# Substitutions in a minibinder against a MazG domain protein

The target is the NTP pyrophosphohydrolase MazG putative catalytic core domain-containing protein from Chloroflexota.

Target sequence: MKTEIIQEYYRQRGLSWPDHKSALLFYLSEVGELAEAYLAIQPAELTQEEQELLINFAKLGLEADEIVSRKPGWIRNNDRIRKENIAHEAADCNMMLSVFLETFCGQSVDDALLEKMALKLGHPINPIE

Starting binder: MSDEESKEIIKKLRENSELVAKIKNPEYLALVVIVVAGKLFKRYAKALQKGDPNADRHADEVLEILSDLLKRLR

Structure prediction before any mutation:
Amino acid sequence: MKTEIIQEYYRQRGLSWPDHKSALLFYLSEVGELAEAYLAIQPAELTQEEQELLINFAKLGLEADEIVSRKPGWIRNNDRIRKENIAHEAADCNMMLSVFLETFCGQSVDDALLEKMALKLGHPINPIE
Amino acid sequence: MSDEESKEIIKKLRENSELVAKIKNPEYLALVVIVVAGKLFKRYAKALQKGDPNADRHADEVLEILSDLLKRLR
């Protein structure tokens, strides 16, 4: 993802560009939100104990009135909304990982990925025509 | 994060430890651990962003909470 677009998004939102420690923690939090969104698509497959555990642990990060209103929502959301939410959480993961890598290493995720693939292959992945 | 918030999180982890042991699907258990960790990281990251004077002092506490949670999965 291009860092310039993300920097402009931060500017338009009035957000401070985070230091690398905060960026890493925000990235890890978005991974948690992605996992939560994935588990929400499985409510018919969760045991009663698993549902209770997710509700109890969800309370660690939410205000009490927010927890009460969200229990019915994430259990009863339709598949389209859940899949769209998963995609948005995955996009947030990608954004925060890009912020972290730029902040700590001064590198884009795309460039780091291409470099890693070339090392594994012994040549660039795309023979460009 | 305050001392009281950390104690409340640890108390909730202890109260739910028996439920964690009853999870039969190990993939769901791993995802639940990740959800909990993510919520703790978000709270800590917000404290750093706001300049909470206790944020840096509680960084090790976040790592201790996560370590305790992972030990319960063994």
């Amino acid at each position: 993802m291009k860092t310039e677009i993300i920097q402009e998004y931060y500017r338009q939102r009035g957000l401070s560009w985070p230091d690398h420690k905060s960026a890493l923690l925000f990235y890890l939090s978005e991974v948690g939100e992605l996992a939560e969104a994935y588990l929400a698509i499985q409510p018919a497959e969760l045991t009663q104990e698993e549902q209770e555990l997710l509700i109890n642990f969800a309370k660690l990060g939410l205000e009490a009135d927010e927890i009460v209103s969200r229990k019915p929502g994430w259990i009863r959301n339709n598949d389209r909304i859940r899949k769209e939410n998963i995609a948005h959480e995955a996009a947030d993961c990608n954004m925060m990982l890009s912020v972290f890598l730029e902040t700590f290493c001064g590198q884009s995720v795309d460039d780091a990925l291409l470099e890693k693939m070339a090392l594994k292959l012994g040549h660039p992945i795309n023979p460009i025509e | 994060m305050s001392d009281e918030e950390s104690k409340e999180i640890i108390k909730k982890l202890r109260e739910n430890s028996e439920l964690v042991a009853k999870i039969k699907n190990p993939e769901y258990l791993a995802l639940v651990v990740i959800v909990v960790a993510g919520k703790l990281f978000k709270r800590y990251a917000k404290a750093l962003q706001k300049g909470d004077p206790n944020a840096d002092r509680h960084a090790d506490e976040v790592l201790e909470i996560l370590s305790d949670l992972l030990k319960r999965l063994r």

All structures and outcomes here are computed, and only experiments could confirm them.

## Asn16 to Leu

Upon substitution of Asn16 to Leu, the complex is predicted to form more readily. In the binder's first helix, Asn16 hydrogen-bonds to target Asn56 and lies against Leu53 and Phe57. Leucine keeps only Phe57, so a nonpolar neighbour for that ring seems worth more than the hydrogen bond. This mutant becomes the running best.

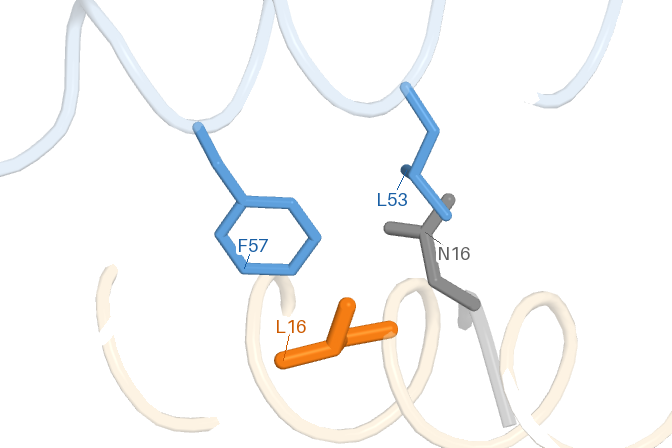
Asn16 to Leu, with the old binder overlaid on the new pose: old side chain gray, new one orange, and target Leu53 and Phe57 blue. These views use one predicted model apiece and draw its polar contacts as dashes; some don't hold up in repeat predictions, and the text doesn't count them.

## Lys12 to Glu and Phe41 to Leu

With Lys12 to Glu and Phe41 to Leu present, predicted binding appears diminished. Lys12 rests on target Phe57 and Leu60, whereas glutamate only grazes Leu60 and Leu62. In the binder's second helix, Leu41 keeps target Leu28 but loses Leu25, and the binder repositions. Either loss of packing could matter, and neither substitution is kept.

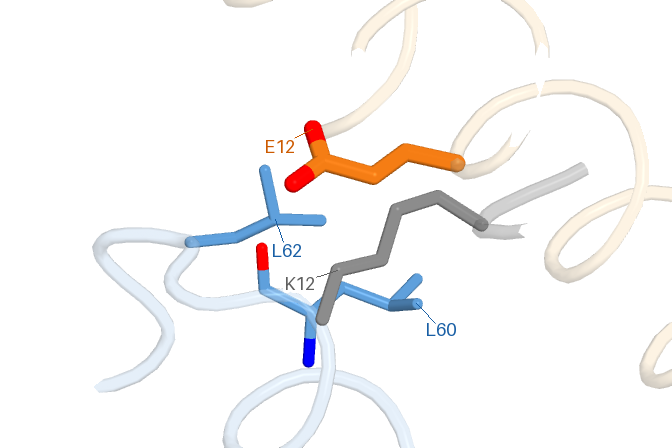
Lys12 to Glu, overlaid on the new pose, near target Leu60 and Leu62.

## Lys24 to Arg and Lys42 to Arg

In the mutant carrying Lys24 to Arg and Lys42 to Arg, interaction is expected to be favoured. Arg24, in a binder loop, merely brushes target Glu50. In the second helix, Arg42 trades lysine's salt bridge to target Glu33 for one to Glu30 and adds a hydrogen bond to Ser29. Its branched guanidinium group plausibly suits this polar patch, though the substitutions are not tested separately. Both are carried forward.

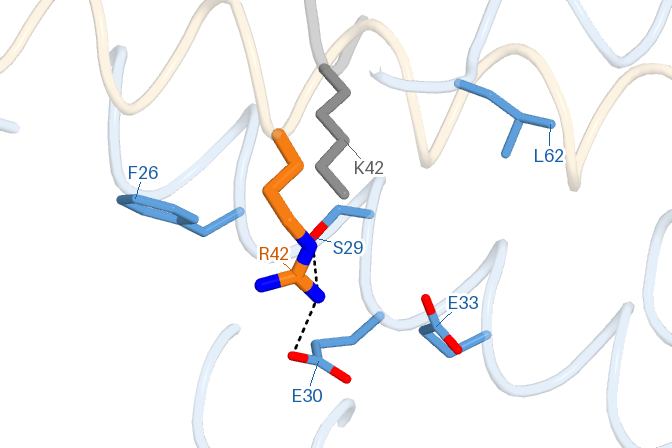
Lys42 to Arg among target Ser29, Glu30 and Glu33.

## Leu16 to Ala and Leu63 to Ser

Upon changing Leu16 to Ala and Leu63 to Ser, the modelled complex forms less readily. Ala16 still meets target Phe57 and Leu60, but offers less surface to bury. Position 63, in the binder's third helix, has no lasting target contact in either form, so any cost of serine may lie within the binder's fold. The running best stands.

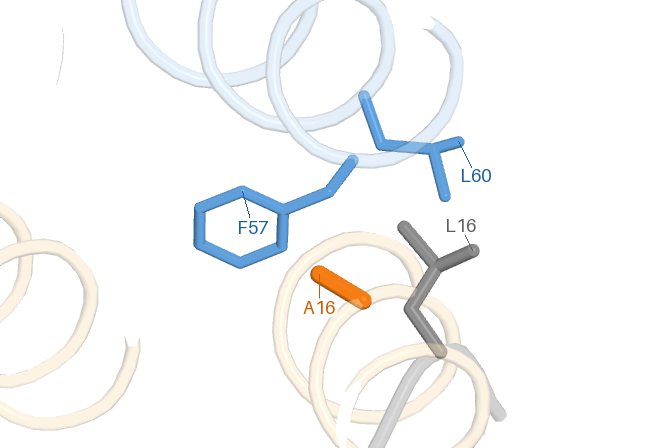
Leu16 to Ala, overlaid on the new pose, beside target Phe57 and Leu60.

## Ile9 to Leu

In the presence of Ile9 to Leu, computed binding appears diminished. Leucine sits more fully against target Leu60, but the binder moves, parting its Leu16 from target Leu60 and its Lys39 from target Gly61. The local gain in the first helix apparently costs more elsewhere, and Ile9 stays.

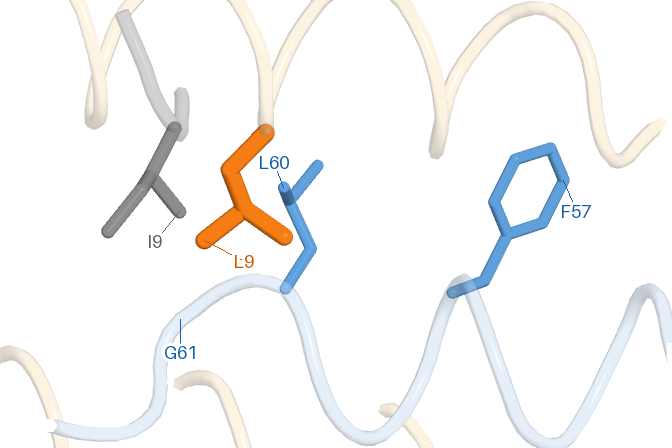
Ile9 to Leu near target Phe57, Leu60 and Gly61.

## Arg24 to Trp and Tyr44 to Lys

With Arg24 to Trp and Tyr44 to Lys, interaction is predicted to be strongly disfavoured. Trp24 gives up the loop's light touch on target Glu50 and finds no replacement. Lys44 makes fuller contact with target Leu25 than tyrosine does, but brings a charge toward a hydrophobic surface, and the binder settles differently. These modest contact changes hardly explain so large a loss. Both substitutions are dropped.

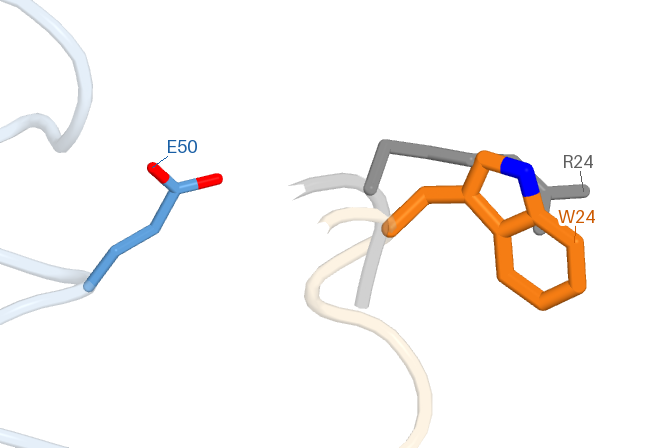
Arg24 to Trp, shown with target Glu50.

## Leu13 to Val and Leu40 to Phe

Upon changing Leu13 to Val and Leu40 to Phe, the complex is expected to form less readily. Leu13 covers target Phe57 and Leu60, while the shorter valine scarcely reaches Phe57. Position 40 leaves target Leu60 and Gly61 for Phe57 as the binder moves. Poorer coverage around target Leu60 and Gly61 may be the cost, and the running best is unchanged.

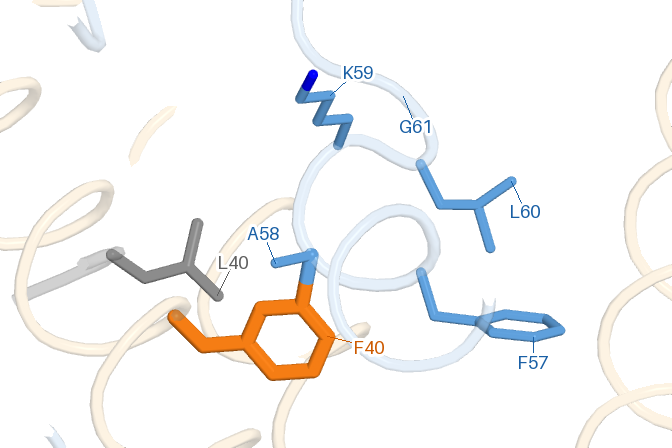
Leu40 to Phe along the target stretch from Phe57 to Gly61.

## Lys46 to Ile and Leu48 to Arg

In the presence of Lys46 to Ile and Leu48 to Arg, predicted binding appears greatly enhanced. Both sit late in the binder's second helix. Ile46 keeps lysine's contact with target Phe26, now with a wholly nonpolar side chain. Where Leu48 meets only target Lys21, arginine adds a salt bridge to Asp19 and a hydrogen bond to Ser22. These plausibly outweigh the like charge of Lys21 nearby, although either substitution could supply much of the gain. Both join the running best.

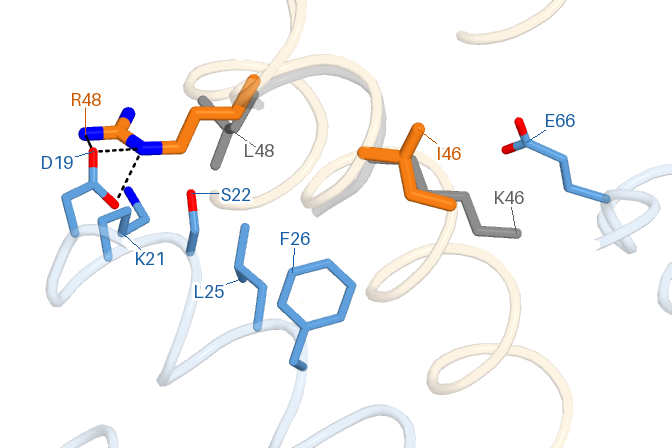
Leu48 to Arg and Lys46 to Ile with target Asp19, Lys21, Ser22 and Phe26.

## Ile23 to Val

In the Ile23 to Val mutant, interaction is expected to be disfavoured. This loop isoleucine skims target Glu49, Glu50 and Leu53, whereas valine settles on Glu50. Nearby, binder Val20 loses target Phe57 and binder Leu29 loses target Leu53. New contacts form earlier in the first helix, so the cause is unclear. Ile23 is retained.

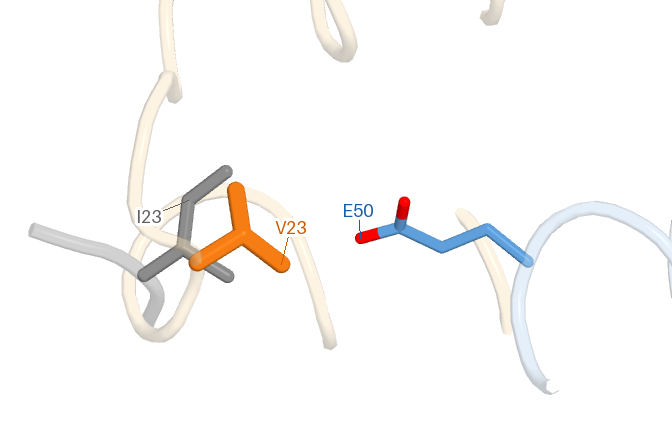
Ile23 to Val, overlaid on the new pose, beside target Glu50.

## Tyr28 to Trp and Val33 to Met

Upon changing Tyr28 to Trp and Val33 to Met, the computed complex forms less readily. Early in the second helix, Tyr28 lies against target Leu39, Ala44 and Leu46. Tryptophan keeps Leu46 but turns to Glu50, Leu53 and Leu54, perhaps displacing binder Leu29, which loses target Glu50 and Leu53. Met33 meets target Phe57 just as valine does. Neither is kept.

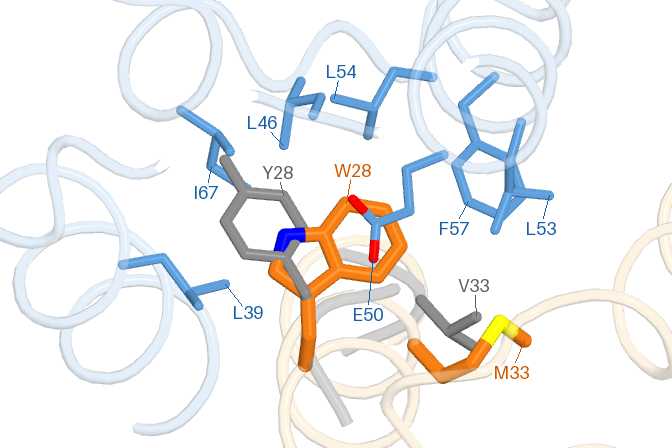
Tyr28 to Trp and Val33 to Met with target Leu39, Leu46, Glu50, Leu53, Leu54 and Phe57.

## Phe41 to Ser

With Phe41 to Ser present, modelled binding appears diminished. The ring spans target Leu25, Leu28 and Ser29, while serine reaches only Leu25. A small polar side chain probably leaves these leucines poorly covered, and Phe41 stays.

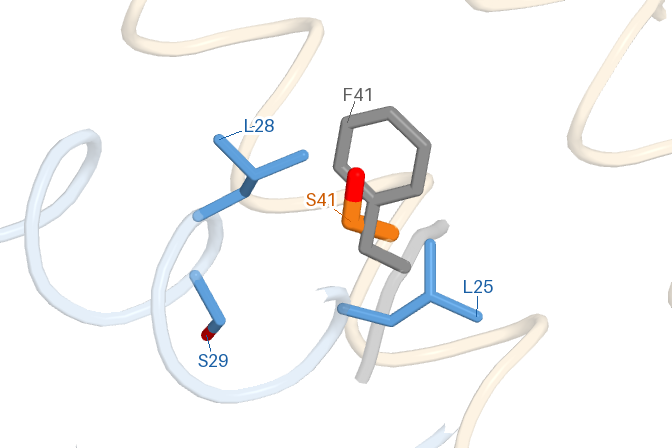
Phe41 to Ser facing target Leu25, Leu28 and Ser29.

## Leu16 to Arg and Leu29 to Gln

With Leu16 to Arg and Leu29 to Gln, interaction is predicted to be strongly disfavoured. Arg16 keeps target Asn56 and Phe57, adds Leu60 and hydrogen-bonds to the Asn56 backbone. Gln29, however, abandons leucine's hold on target Glu50, Leu53 and Leu54. Both put polar groups on a largely hydrophobic face, which a new hydrogen bond seemingly cannot repay. The pair is discarded.

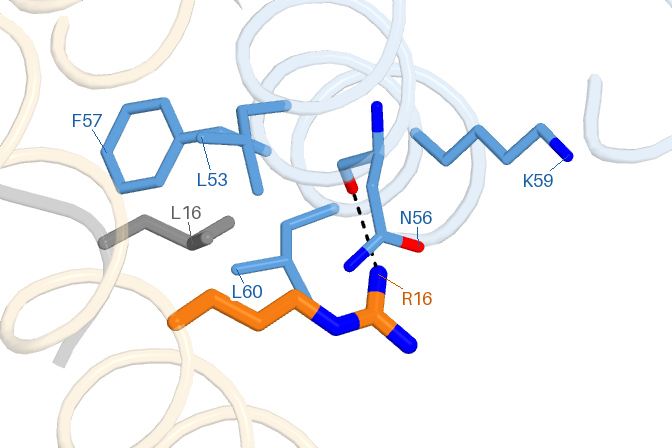
Leu16 to Arg near target Asn56, Phe57 and Leu60.

## Phe41 to Leu

Upon substitution of Phe41 to Leu alone, the complex is predicted to form less readily. Leucine holds target Leu28 but loses Leu25 and Ser29. Taken with the serine mutant, this suggests that the site needs the ring's breadth as well as its hydrophobicity. The running best keeps phenylalanine.

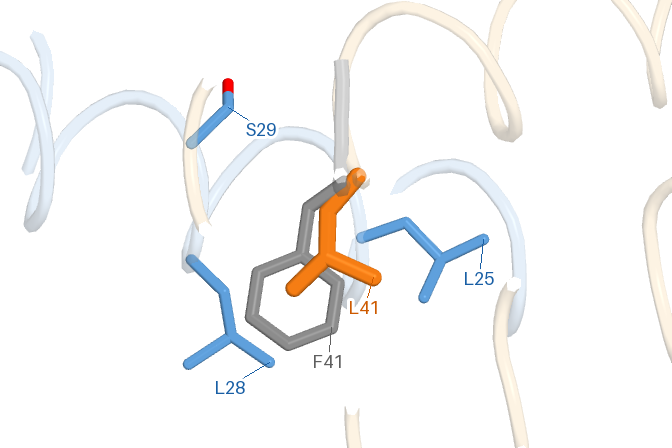
Phe41 to Leu opposite target Leu25, Leu28 and Ser29.

## Ile46 to Trp and Asp60 to Gln

In the presence of Ile46 to Trp and Asp60 to Gln, computed binding appears sharply diminished. Trp46 meets target Phe26, as isoleucine does, without finding a new partner. In the binder's third helix, neutral Gln60 loses the salt bridge to target Lys21, and binder Asp56 loses its own. Broken charge pairing is a likely cause, though tryptophan's bulk may contribute. Neither is carried forward.

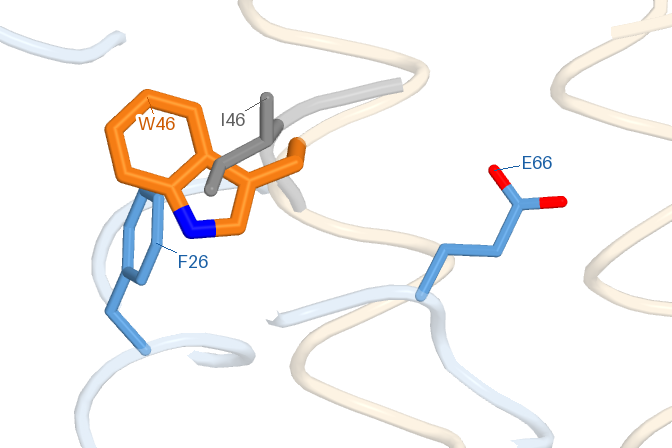
Ile46 to Trp with target Phe26 and Glu66.

## Leu16 to Ser and Ile46 to Tyr

In the mutant with Leu16 to Ser and Ile46 to Tyr, interaction is expected to be heavily disfavoured. Ser16 loses target Asn56 and sets a small polar group against Phe57, while Tyr46 stays on target Phe26. Binder Leu29 also leaves its target patch. The result fits a preference for aliphatic side chains at both positions, without isolating either, and the running best stands.

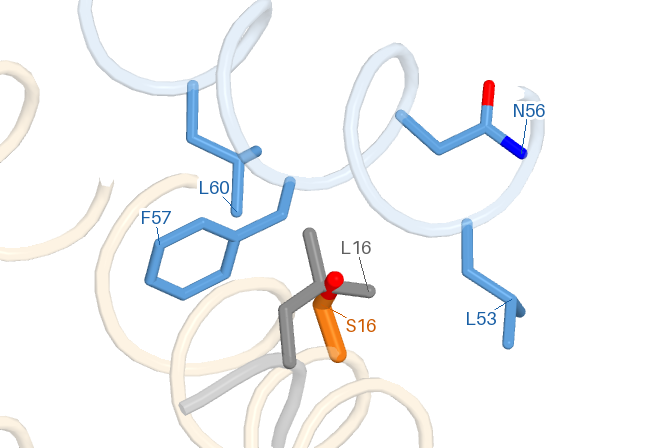
Leu16 to Ser near target Leu53, Asn56, Phe57 and Leu60.

## Ile9 to Phe and Leu40 to Arg

Upon changing Ile9 to Phe and Leu40 to Arg, the modelled complex forms far less readily. Phe9 keeps target Leu60 but loses Glu63. Leu40 rests on target Ala64, whereas arginine only skirts Leu60 and Gly61 and makes no salt bridge to the target. An unpaired charge there may be expensive. Both are dropped.

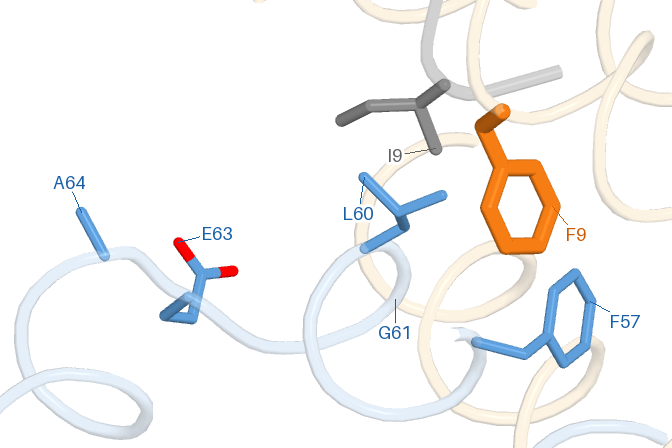
Ile9 to Phe near target Leu60, Glu63 and Ala64.

## Phe41 to Leu and Arg48 to Lys

With Phe41 to Leu and Arg48 to Lys present, predicted binding appears greatly diminished. Leu41 retains target Leu25 and Leu28 but not Ser29. Lys48 preserves the salt bridge to target Asp19, yet loses the Lys21 contact and the Ser22 hydrogen bond. Since Phe41 to Leu alone costs less, arginine probably supplies more than charge. Neither is kept.

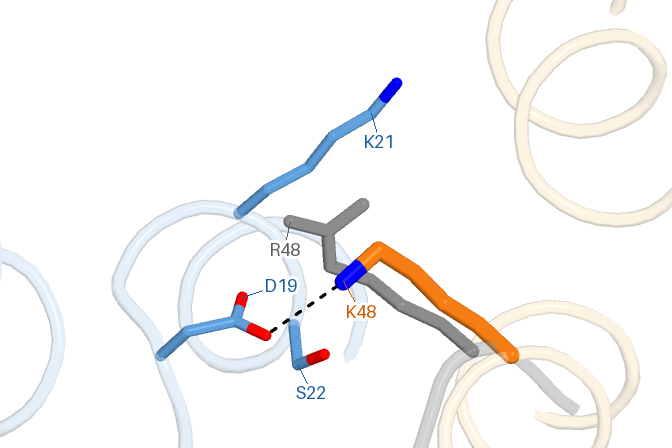
Arg48 to Lys with target Asp19, Lys21 and Ser22.

## Leu13 to Ala and Arg43 to Gln

With Leu13 to Ala and Arg43 to Gln, interaction is predicted to be strongly disfavoured. Alanine keeps just a trace of leucine's contact with target Leu60. Arg43 hydrogen-bonds to the backbone of target Ala64 and Asp65, where a helix ends, and lies against Glu66; the shorter glutamine merely brushes Gly61. Both losses plausibly count, and the running best is unchanged.

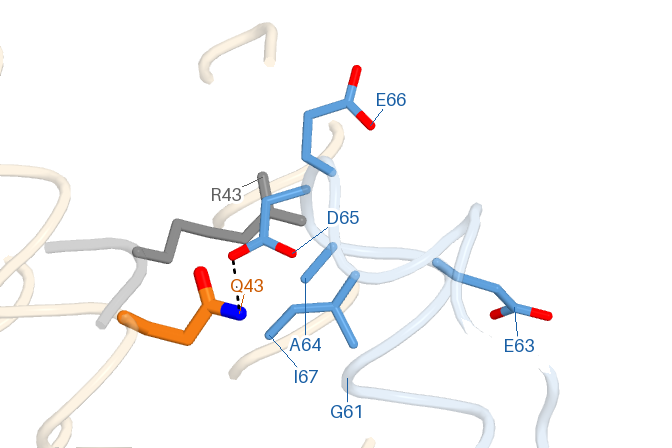
Arg43 to Gln near target Gly61, Ala64, Asp65 and Glu66.

## Ala45 to Lys

Upon substitution of Ala45 to Lys, the complex is expected to form far less readily. Alanine tucks against target Leu25 and Phe26. Lysine keeps Phe26 and gains a salt bridge to Glu30, but loses Leu25, and the binder moves, rearranging its first-helix contacts. The site seems too tight for a long side chain, and Ala45 stays.

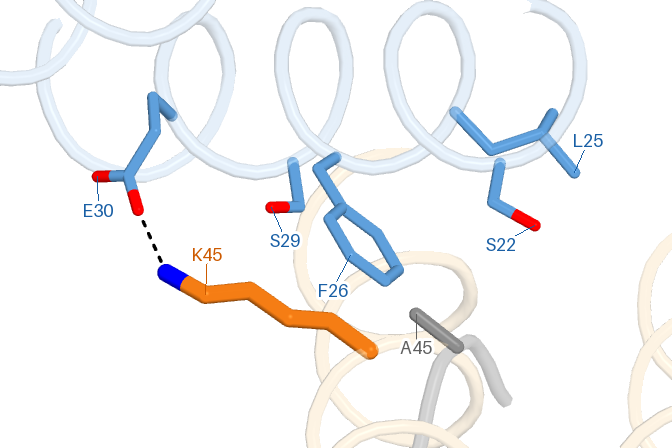
Ala45 to Lys among target Leu25, Phe26 and Glu30.

## The final design and what the target wants

The best design overall carries Asn16 to Leu, Lys24 to Arg, Lys42 to Arg, Lys46 to Ile and Leu48 to Arg. It is predicted to bind far better than the start, with a confidently modelled interface.

Final binder: MSDEESKEIIKKLRELSELVAKIRNPEYLALVVIVVAGKLFRRYAIARQKGDPNADRHADEVLEILSDLLKRLR

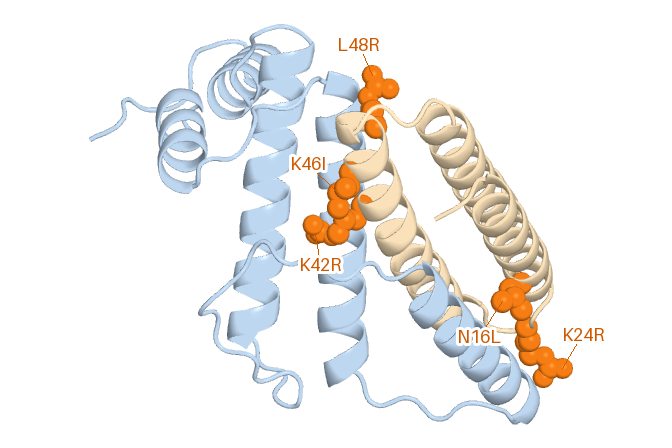
The final complex, with the target pale blue, the binder pale orange and the substituted side chains as orange spheres.

The predictions favour aliphatic side chains over target Leu53, Leu54, Phe57 and Leu60, supplied by binder Ile9, Leu13, Leu16 and Leu29. Against target Leu25, Phe26 and Leu28, they favour a broad ring at binder position 41, a small residue at 45 and probably isoleucine at 46.

Around this core, they favour charged residues with specific partners: binder Arg42 with target Glu30 and Glu33, binder Arg48 with target Asp19 and Ser22, binder Arg43 with the target backbone at Ala64 and Asp65, and binder Asp56 and Asp60 with target Lys21. The evidence for these comes from paired substitutions, so their individual shares are uncertain.

The models argue against shrinking the core side chains, making them polar, or adding aromatic bulk where the existing residue already fits. A new salt bridge or a closer local contact is no guarantee of better predicted binding when it unseats the rest of the binder.